# Editing a minibinder against a Fusarium deaminase

The target is 2-iminobutanoate/2-iminopropanoate deaminase from Fusarium.

Target sequence: MTNTDITTVISDELAPALGPYSHAVKAGGFAFLSGNIPVDAAGQVVPGGATEQTEQVCQNMMSVLKAVGTEVGHVVKVNIFLADMGDFGAVNEVYAKYFVHKPARSCVAVKELPKKVLVEVECIAAL

Starting binder sequence: SDTMTIQEAPAYNIAVLNGMPIDMKKYRLAEKVFIEEAAKGKKWARVSLKAYRKALREYRRANQ

Predicted complex (target, then binder):
């Protein structure tokens, strides 16, 4: 059976999407997660620097992966967007605790991130 | 409007938490959304409701 269905996913643990996007989309045997920024369930950017912000992002991603019906070990691709490459070490230290299976990855600095956050992460996971 | 959507209420809450002066009519509309969604078991709504009520108390204290 081919998987031609497209399913949008929203996690009840995270703040609702404030825009024309879903927390994830399932299609073709994969889940495509939207970029997560370091906001809590009330939608507030968490206090602290890159370490604290990356921890919140990773926790948000775990919530979305759970809502999708998969797990972090099934993540195959990650894109990391940084406000400043100087934060790479701190971000990478937190990241390594979650993505122990070493999925494919890109990490780049960008001109600006939403809400002036330091880090945003998106991923693709196998279902 | 006499209602807020599940997108509008969190947006209003975020603005309030970041220091926007509170309009009590909009506050009550957003609060209603959080109460209804929390009753459905949604964690984001329960957390938002607690933060939102705290923000109102702090706003009133600061504007005495």
């Amino acid at each position: 059976m081919t998987n031609t269905d497209i399913t949008t996913v929203i996690s009840d643990e995270l703040a609702p999407a404030l825009g024309p996007y879903s927390h994830a989309v399932k299609a073709g045997g994969f889940a495509f997660l939207s970029g997560n920024i370091p906001v809590d369930a009330a939608g507030q950017v968490v206090p602290g620097g890159a370490t604290e912000q990356t921890e919140q992002v990773c926790q948000n991603m775990m919530s979305v992966l759970k809502a999708v019906g998969t797990e972090v070990g099934h993540v195959v691709k990650v894109n990391i967007f940084l406000a400043d490459m100087g934060d790479f070490g701190a971000v990478n230290e937190v990241y390594a605790k979650y993505f122990v299976h070493k999925p494919a990855r890109s990490c780049v600095a960008v001109k600006e991130l939403p809400k002036k956050v330091l880090v945003e992460v998106e991923c693709i996971a196998a279902l | 409007s006499d209602t807020m959507t599940i997108q509008e209420a969190p947006a209003y809450n975020i603005a309030v938490l970041n220091g926007m002066p509170i309009d009590m009519k909009k506050y009550r509309l957003a609060e209603k959304v959080f109460i209804e969604e929390a009753a459905k078991g949604k964690k984001w709504a329960r957390v938002s409701l607690k933060a939102y009520r705290k923000a109102l108390r702090e706003y009133r204290r600061a504007n005495q």

All structures and binding outcomes here come from computation, and none has been measured.

## Step 1: W44S and S48L

The starting design is the first reference, the best design so far. In its third helix, Trp44 rests against the target's Asp12, Leu14 and Pro16 and makes a backbone hydrogen bond with Asp12, while Ser48 grazes target Ala41 and Ala42. What happens with serine at 44 and leucine at 48?

Prediction: The variant is a poorer predicted binder, with no reliable placement on the target. Serine probably cannot replace tryptophan's broad surface, though S48L may share the blame.

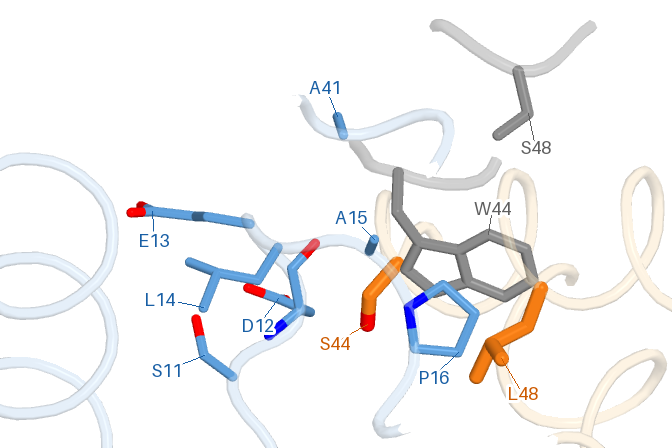
W44S and S48L near target Asp12, Leu14, Pro16 and Ala41, with old side chains gray, new ones orange and target residues blue. Only one of the repeated predictions is pictured each time, with dashes for its possible hydrogen bonds; some don't hold up in repeat predictions, and the text doesn't count them.

## Step 2: I6T and S48E

Binder Ile6, in the first helix, only brushes target Pro16, and Ser48 lies lightly against target Ala41 and Ala42. How do more polar replacements fare?

Prediction: They give a poorer predicted binder whose position is uncertain. Both edits face nonpolar residues, which may poorly repay polar groups for shedding water.

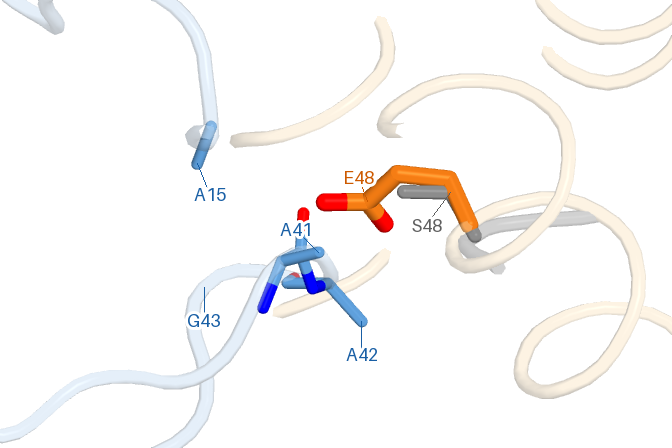
S48E, overlaid on the reference's pose, near target Ala41, Ala42 and Gly43.

## Step 3: I14H and K42R

Binder Ile14, in the first helix, leans on target Gly43, and the loop residue Lys42 on target Asp12. What do histidine and arginine do here?

Prediction: This is a poorer predicted binder, and no dependable complex emerges. Arginine keeps the charge, so histidine's polar ring is the likelier cause, but the edits are not separated.

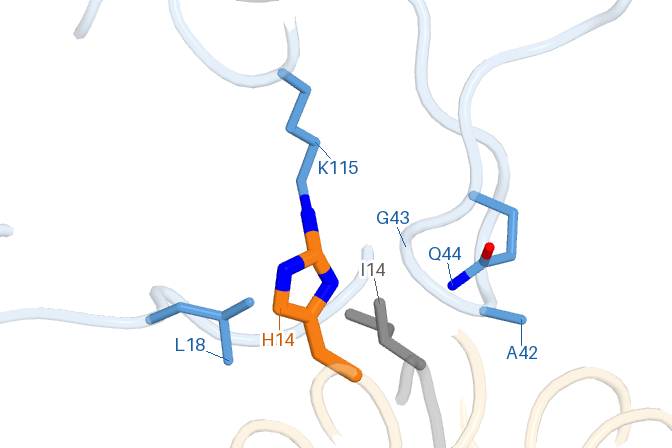
I14H near target Gly43, Gln44 and Lys115.

## Step 4: A15K and Y52H

Neither Ala15 in the binder's first helix nor Tyr52 in its third keeps steady contact with the target. What follows from changing both?

Prediction: The result is a far better predicted binder and becomes the reference. Lys15 and His52 make no steady target contact either, so contacts do not explain the gain. An effect on the binder's own fold is possible, and neither edit can be credited alone.

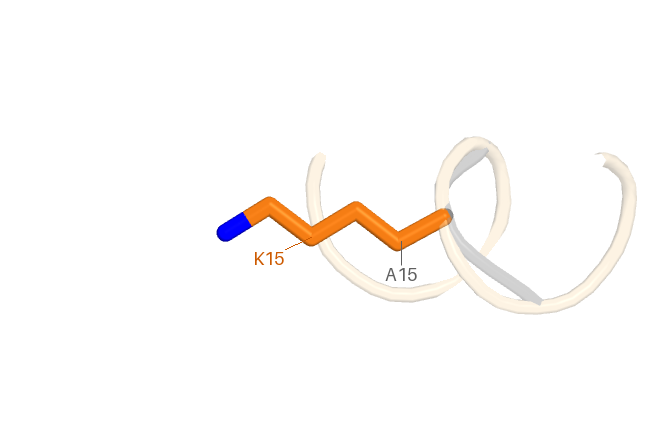
A15K, with no target residue close enough to be drawn.

## Step 5: P10L and K43H

Binder Pro10, in the first helix, sits against target Pro16. Lys43, in the third, touches target Glu13 and shares a backbone hydrogen bond with Asp12. How do leucine and histidine compare?

Prediction: The pair makes a poorer predicted binder. Leu10 keeps Pro16 and adds target Leu18, binder Ile6 and Gln7 settle against Pro16 and Leu18 respectively, and His43 retains lysine's contacts. The cost may lie in leucine's bulk or in losing positive charge beside acidic residues.

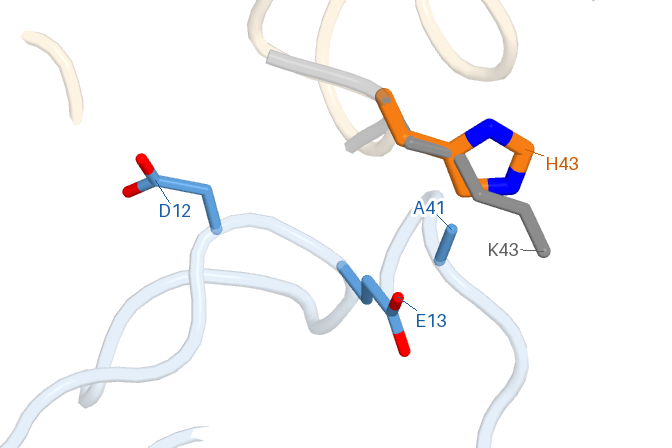
K43H near target Asp12, Glu13 and Ala41.

## Step 6: I14L and A51K

Binder Ile14 meets target Gly43, and Ala51, in the third helix, scarcely reaches target Ala42. What do leucine and lysine bring?

Prediction: A better predicted binder results, and both edits enter the reference. Leu14 covers target Gly43 and Gln44, while Lys51 forms a salt bridge with target Asp40 and a hydrogen bond to Gln44. Lysine reaches polar partners that alanine cannot, a plausible source of the gain, though leucine may contribute too.

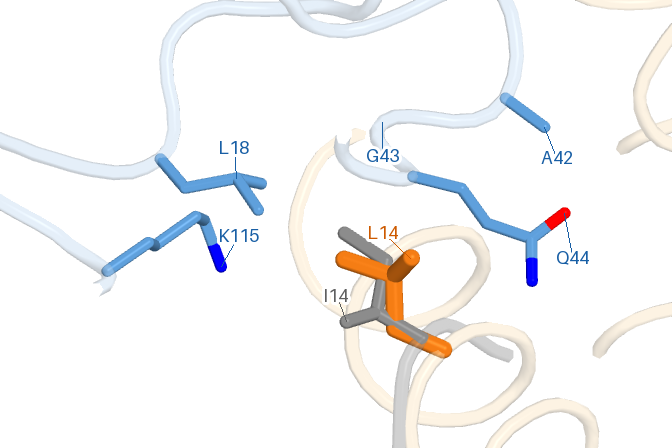
I14L near target Gly43, Gln44 and Lys115.

## Step 7: L17T and K43E

Binder Leu17, in the first helix, lies against target Gln44, and Lys43 adjoins target Asp12 and Glu13. What is the effect of a shorter side chain at 17 and a reversed charge at 43?

Prediction: The variant is a far poorer predicted binder, without a trustworthy pose. Glutamate probably repels the acidic pair, and threonine may fall short of Gln44.

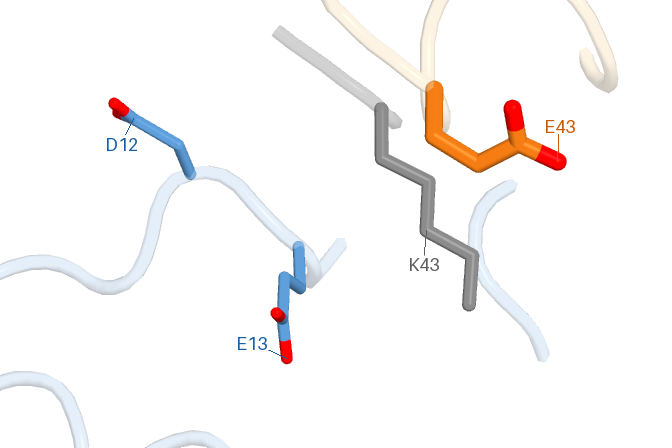
K43E near target Asp12 and Glu13.

## Step 8: L17A

Binder Leu17, resting on target Gln44, is now edited alone. How does alanine do?

Prediction: Alanine gives a far poorer predicted binder. It hardly touches Gln44, and binder Leu14 loses target Gly43, although Trp44 picks up target Ala15. Leucine's length seems to help seat the first helix on this loop.

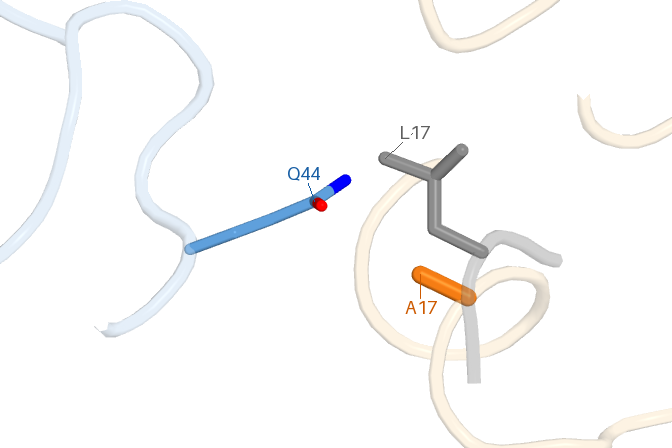
L17A near target Gln44.

## Step 9: L14M and K43L

Binder Leu14 covers target Gly43 and Gln44, while Lys43 contacts target Asp12 and Glu13. What changes with methionine and leucine?

Prediction: This is a far poorer predicted binder. Both new residues keep the old contacts, and binder Lys51 adds target Ala42, so contacts do not account for the drop. Lost positive charge at 43 would fit steps 5 and 7, but methionine's flexibility could also matter.

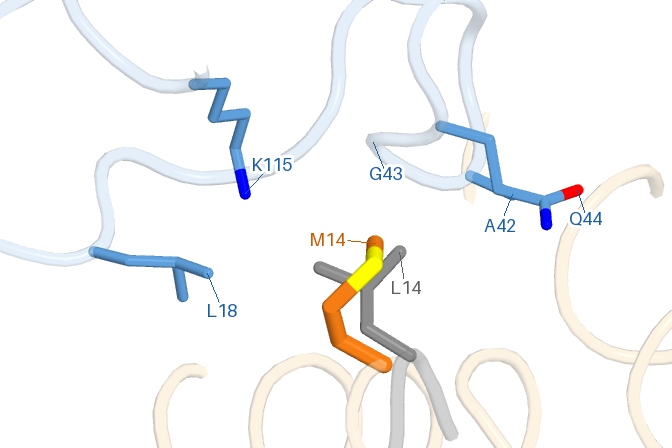
L14M near target Gly43, Gln44 and Lys115.

## Step 10: L14F

Binder Leu14 lies across target Gly43 and Gln44. How does an aromatic ring fare in its place?

Prediction: The edit yields a far poorer predicted binder. Phe14 trades those residues for target Lys115, and binder Lys51 loses its hydrogen bond to Gln44. The rigid ring probably fits the loop less well than leucine.

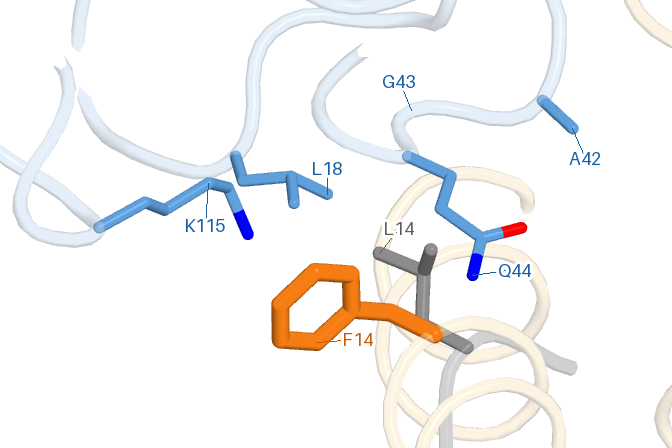
L14F near target Gly43, Gln44 and Lys115.

## Step 11: P10T

Binder Pro10 touches target Pro16. What does threonine do at this point in the first helix?

Prediction: It makes a better predicted binder, which becomes the reference. Thr10 lies against target Leu18, and binder Ile6 takes over Pro16. Threonine also restores the backbone NH that proline lacks. Leucine offered that and similar contacts in step 5, so either threonine's compactness matters or K43H masked a benefit there.

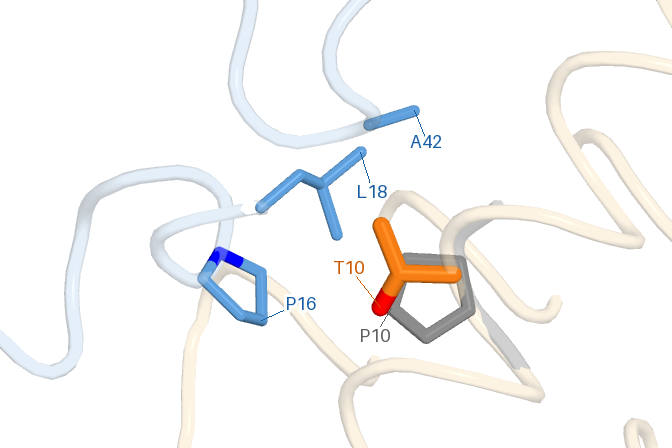
P10T near target Pro16, Leu18 and Ala42.

## Step 12: L14D and L17H

Binder Leu14 and Leu17 both rest on target Gln44, and Leu14 also on Gly43. What happens when both turn polar?

Prediction: The design is a far poorer predicted binder. Asp14 leaves the loop for a salt bridge with target Lys115, while His17 stays against Gln44 and hydrogen bonds to it. These bonds apparently do not make up for the leucines' nonpolar cover.

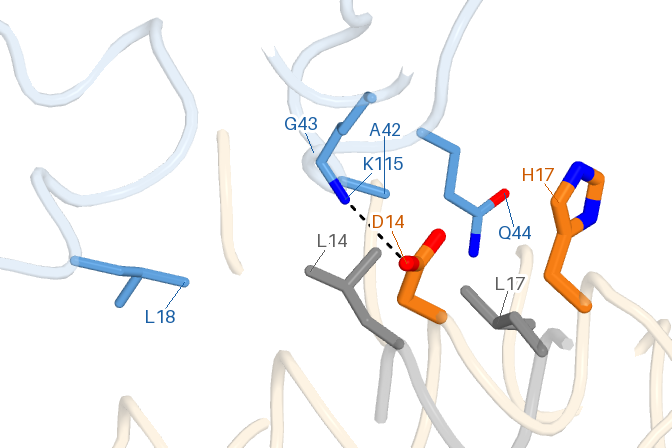
L14D and L17H near target Gly43, Gln44 and Lys115.

## Step 13: I6V and K42N

Binder Ile6 now presses on target Pro16, and Lys42 on target Asp12. How do shorter side chains compare?

Prediction: Together they give a poorer predicted binder. Val6 still meets Pro16, but Asn42 only skims Asp12. Losing lysine's reach and charge is the likelier cause, although valine may also cost something.

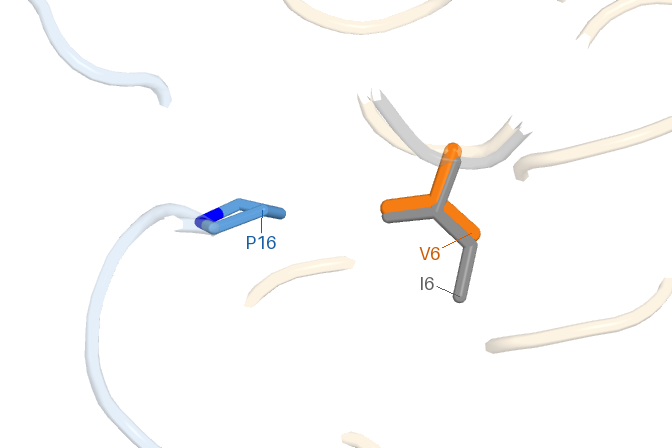
I6V near target Pro16.

## Step 14: T10Y

Binder Thr10 contacts target Leu18. What does the much larger tyrosine do?

Prediction: Tyrosine makes a far poorer predicted binder. It spreads over target Ala15, Pro16, Leu18, Ala42 and Gly43 and hydrogen bonds to the Gly43 backbone, but binder Trp44 loses its contact with target Ala41. The ring may wedge into the interface and disturb its neighbors.

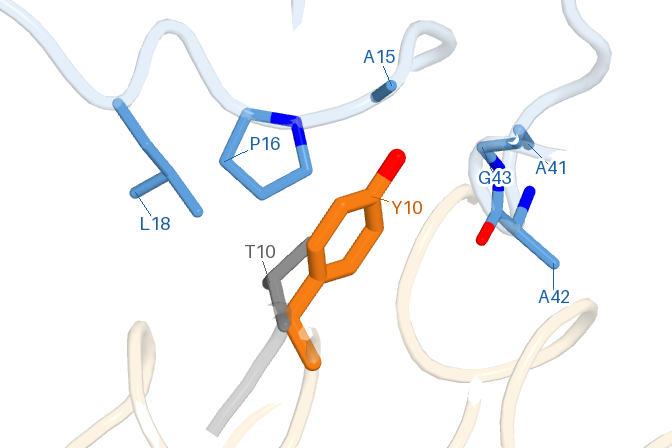
T10Y near target Ala15, Pro16, Leu18, Ala42 and Gly43.

## Step 15: V47M and K51W

In the binder's third helix, Val47 sits on target Ala41, and Lys51 bonds with target Asp40 and Gln44. What comes of methionine and tryptophan here?

Prediction: The outcome is a far poorer predicted binder. Met47 keeps Ala41 and adds target Ala42, but Trp51 merely grazes Asp40, Ala42 and Gln44. The lost salt bridge and hydrogen bond are the probable cause, though V47M is not tested alone.

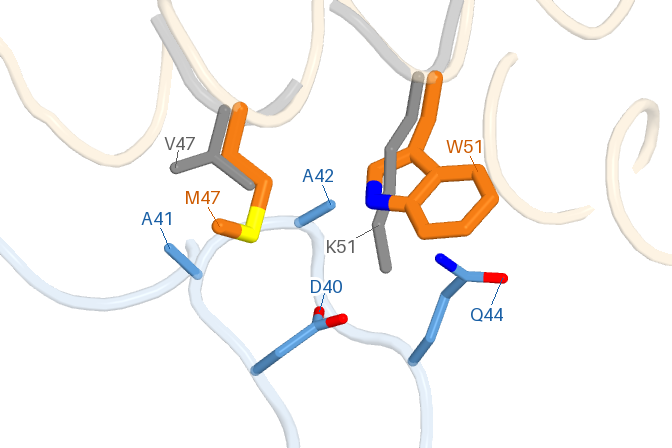
K51W and V47M near target Asp40, Ala41, Ala42 and Gln44.

## Step 16: Q7R and K51R

Binder Gln7, in the first helix, lightly touches target Ala17 and Leu18, while Lys51 engages target Asp40 and Gln44. How does arginine fare at both positions?

Prediction: It produces a poorer predicted binder. Arg7 lies against Leu18 and hydrogen bonds to the backbone of target Gly19. Arg51 keeps lysine's bonds and adds target Ala42. The contacts leave the decline unexplained.

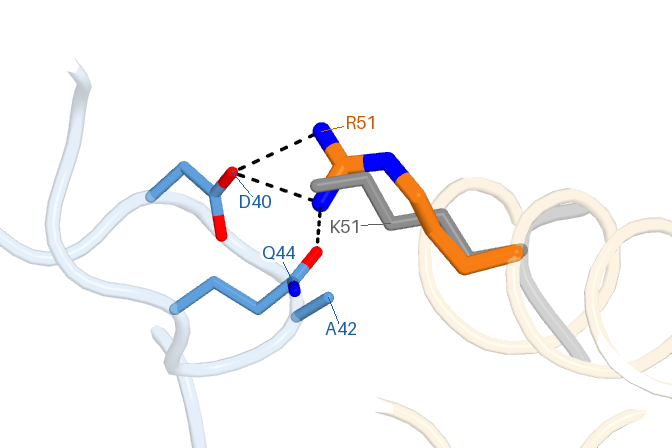
K51R near target Asp40, Ala42 and Gln44.

## Step 17: W44L and S48A

Binder Trp44 spans target Asp12, Leu14, Pro16 and Ala41, with its backbone bonded to Asp12. Ser48 brushes target Ala41 and Ala42. What do leucine and alanine do?

Prediction: The variant is a far poorer predicted binder and cannot be placed with confidence. As in step 1, removing the large ring is the likely cause, but both steps also change Ser48.

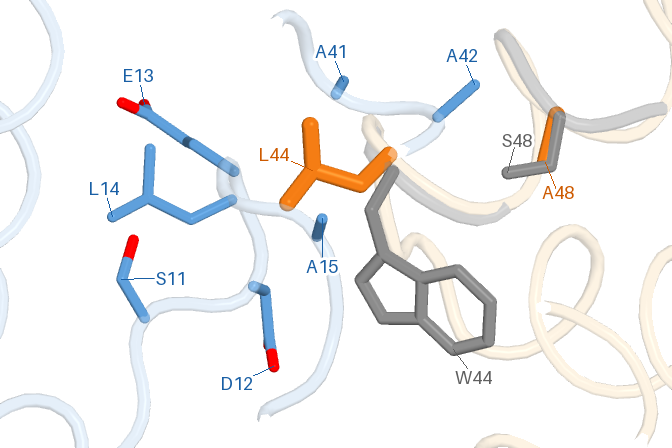
W44L and S48A, overlaid on the reference's pose, near target Asp12, Leu14, Ala41 and Ala42.

## Step 18: L14F

Binder Leu14 still covers target Gly43 and Gln44. How does phenylalanine fare now that the reference carries Thr10?

Prediction: Again it is a far poorer predicted binder. Phe14 abandons the loop for target Lys115, as in step 10, which supports a mismatch in shape.

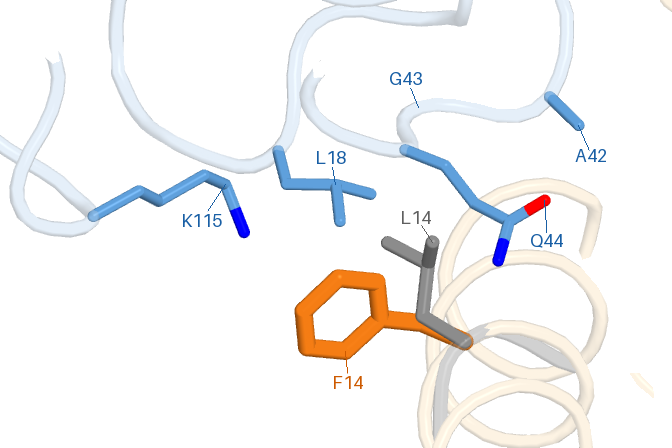
L14F near target Leu18, Gly43, Gln44 and Lys115.

## The final design

The best design is the reference from step 11, carrying P10T, I14L, A15K, A51K and Y52H. It is a far better predicted binder than the start, and its interface is modelled with confidence.

Final sequence: SDTMTIQEATAYNLKVLNGMPIDMKKYRLAEKVFIEEAAKGKKWARVSLKKHRKALREYRRANQ

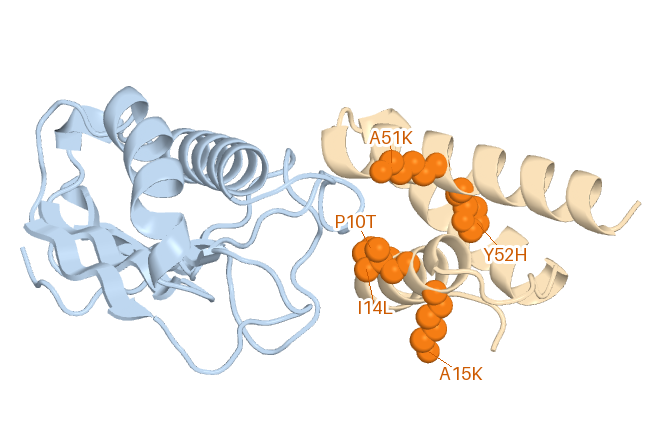
The final complex, with the target pale blue, the binder pale orange and side chains that differ from the start as orange spheres.

## What this target wants from a binder

The predictions favor a binder that holds the target's loops at Asp12 to Leu18 and Asp40 to Gln44. Along the first, they favor the broad ring of binder Trp44, which also reaches target Ala41, and lysines at 42 and 43 beside acidic Asp12 and Glu13. Binder residues 43 and 44 also bond to Asp12 through their backbones. Nonpolar Ile6 covers target Pro16, and compact Thr10 meets Leu18.

Along the second loop, they favor leucines at binder positions 14 and 17 over target Gly43 and Gln44, valine at 47 on Ala41, and lysine at 51 for Asp40 and Gln44. Lys15 and His52 are favored as a pair, despite making no steady target contact.

The clearest things to avoid, each predicted from an isolated edit, are tyrosine at 10, phenylalanine at 14 and alanine at 17. Paired edits also argue against shrinking Trp44, making the leucines polar, or removing positive charge at 42, 43 or 51. Extra contacts alone do not make a better predicted binder, particularly when existing ones are lost.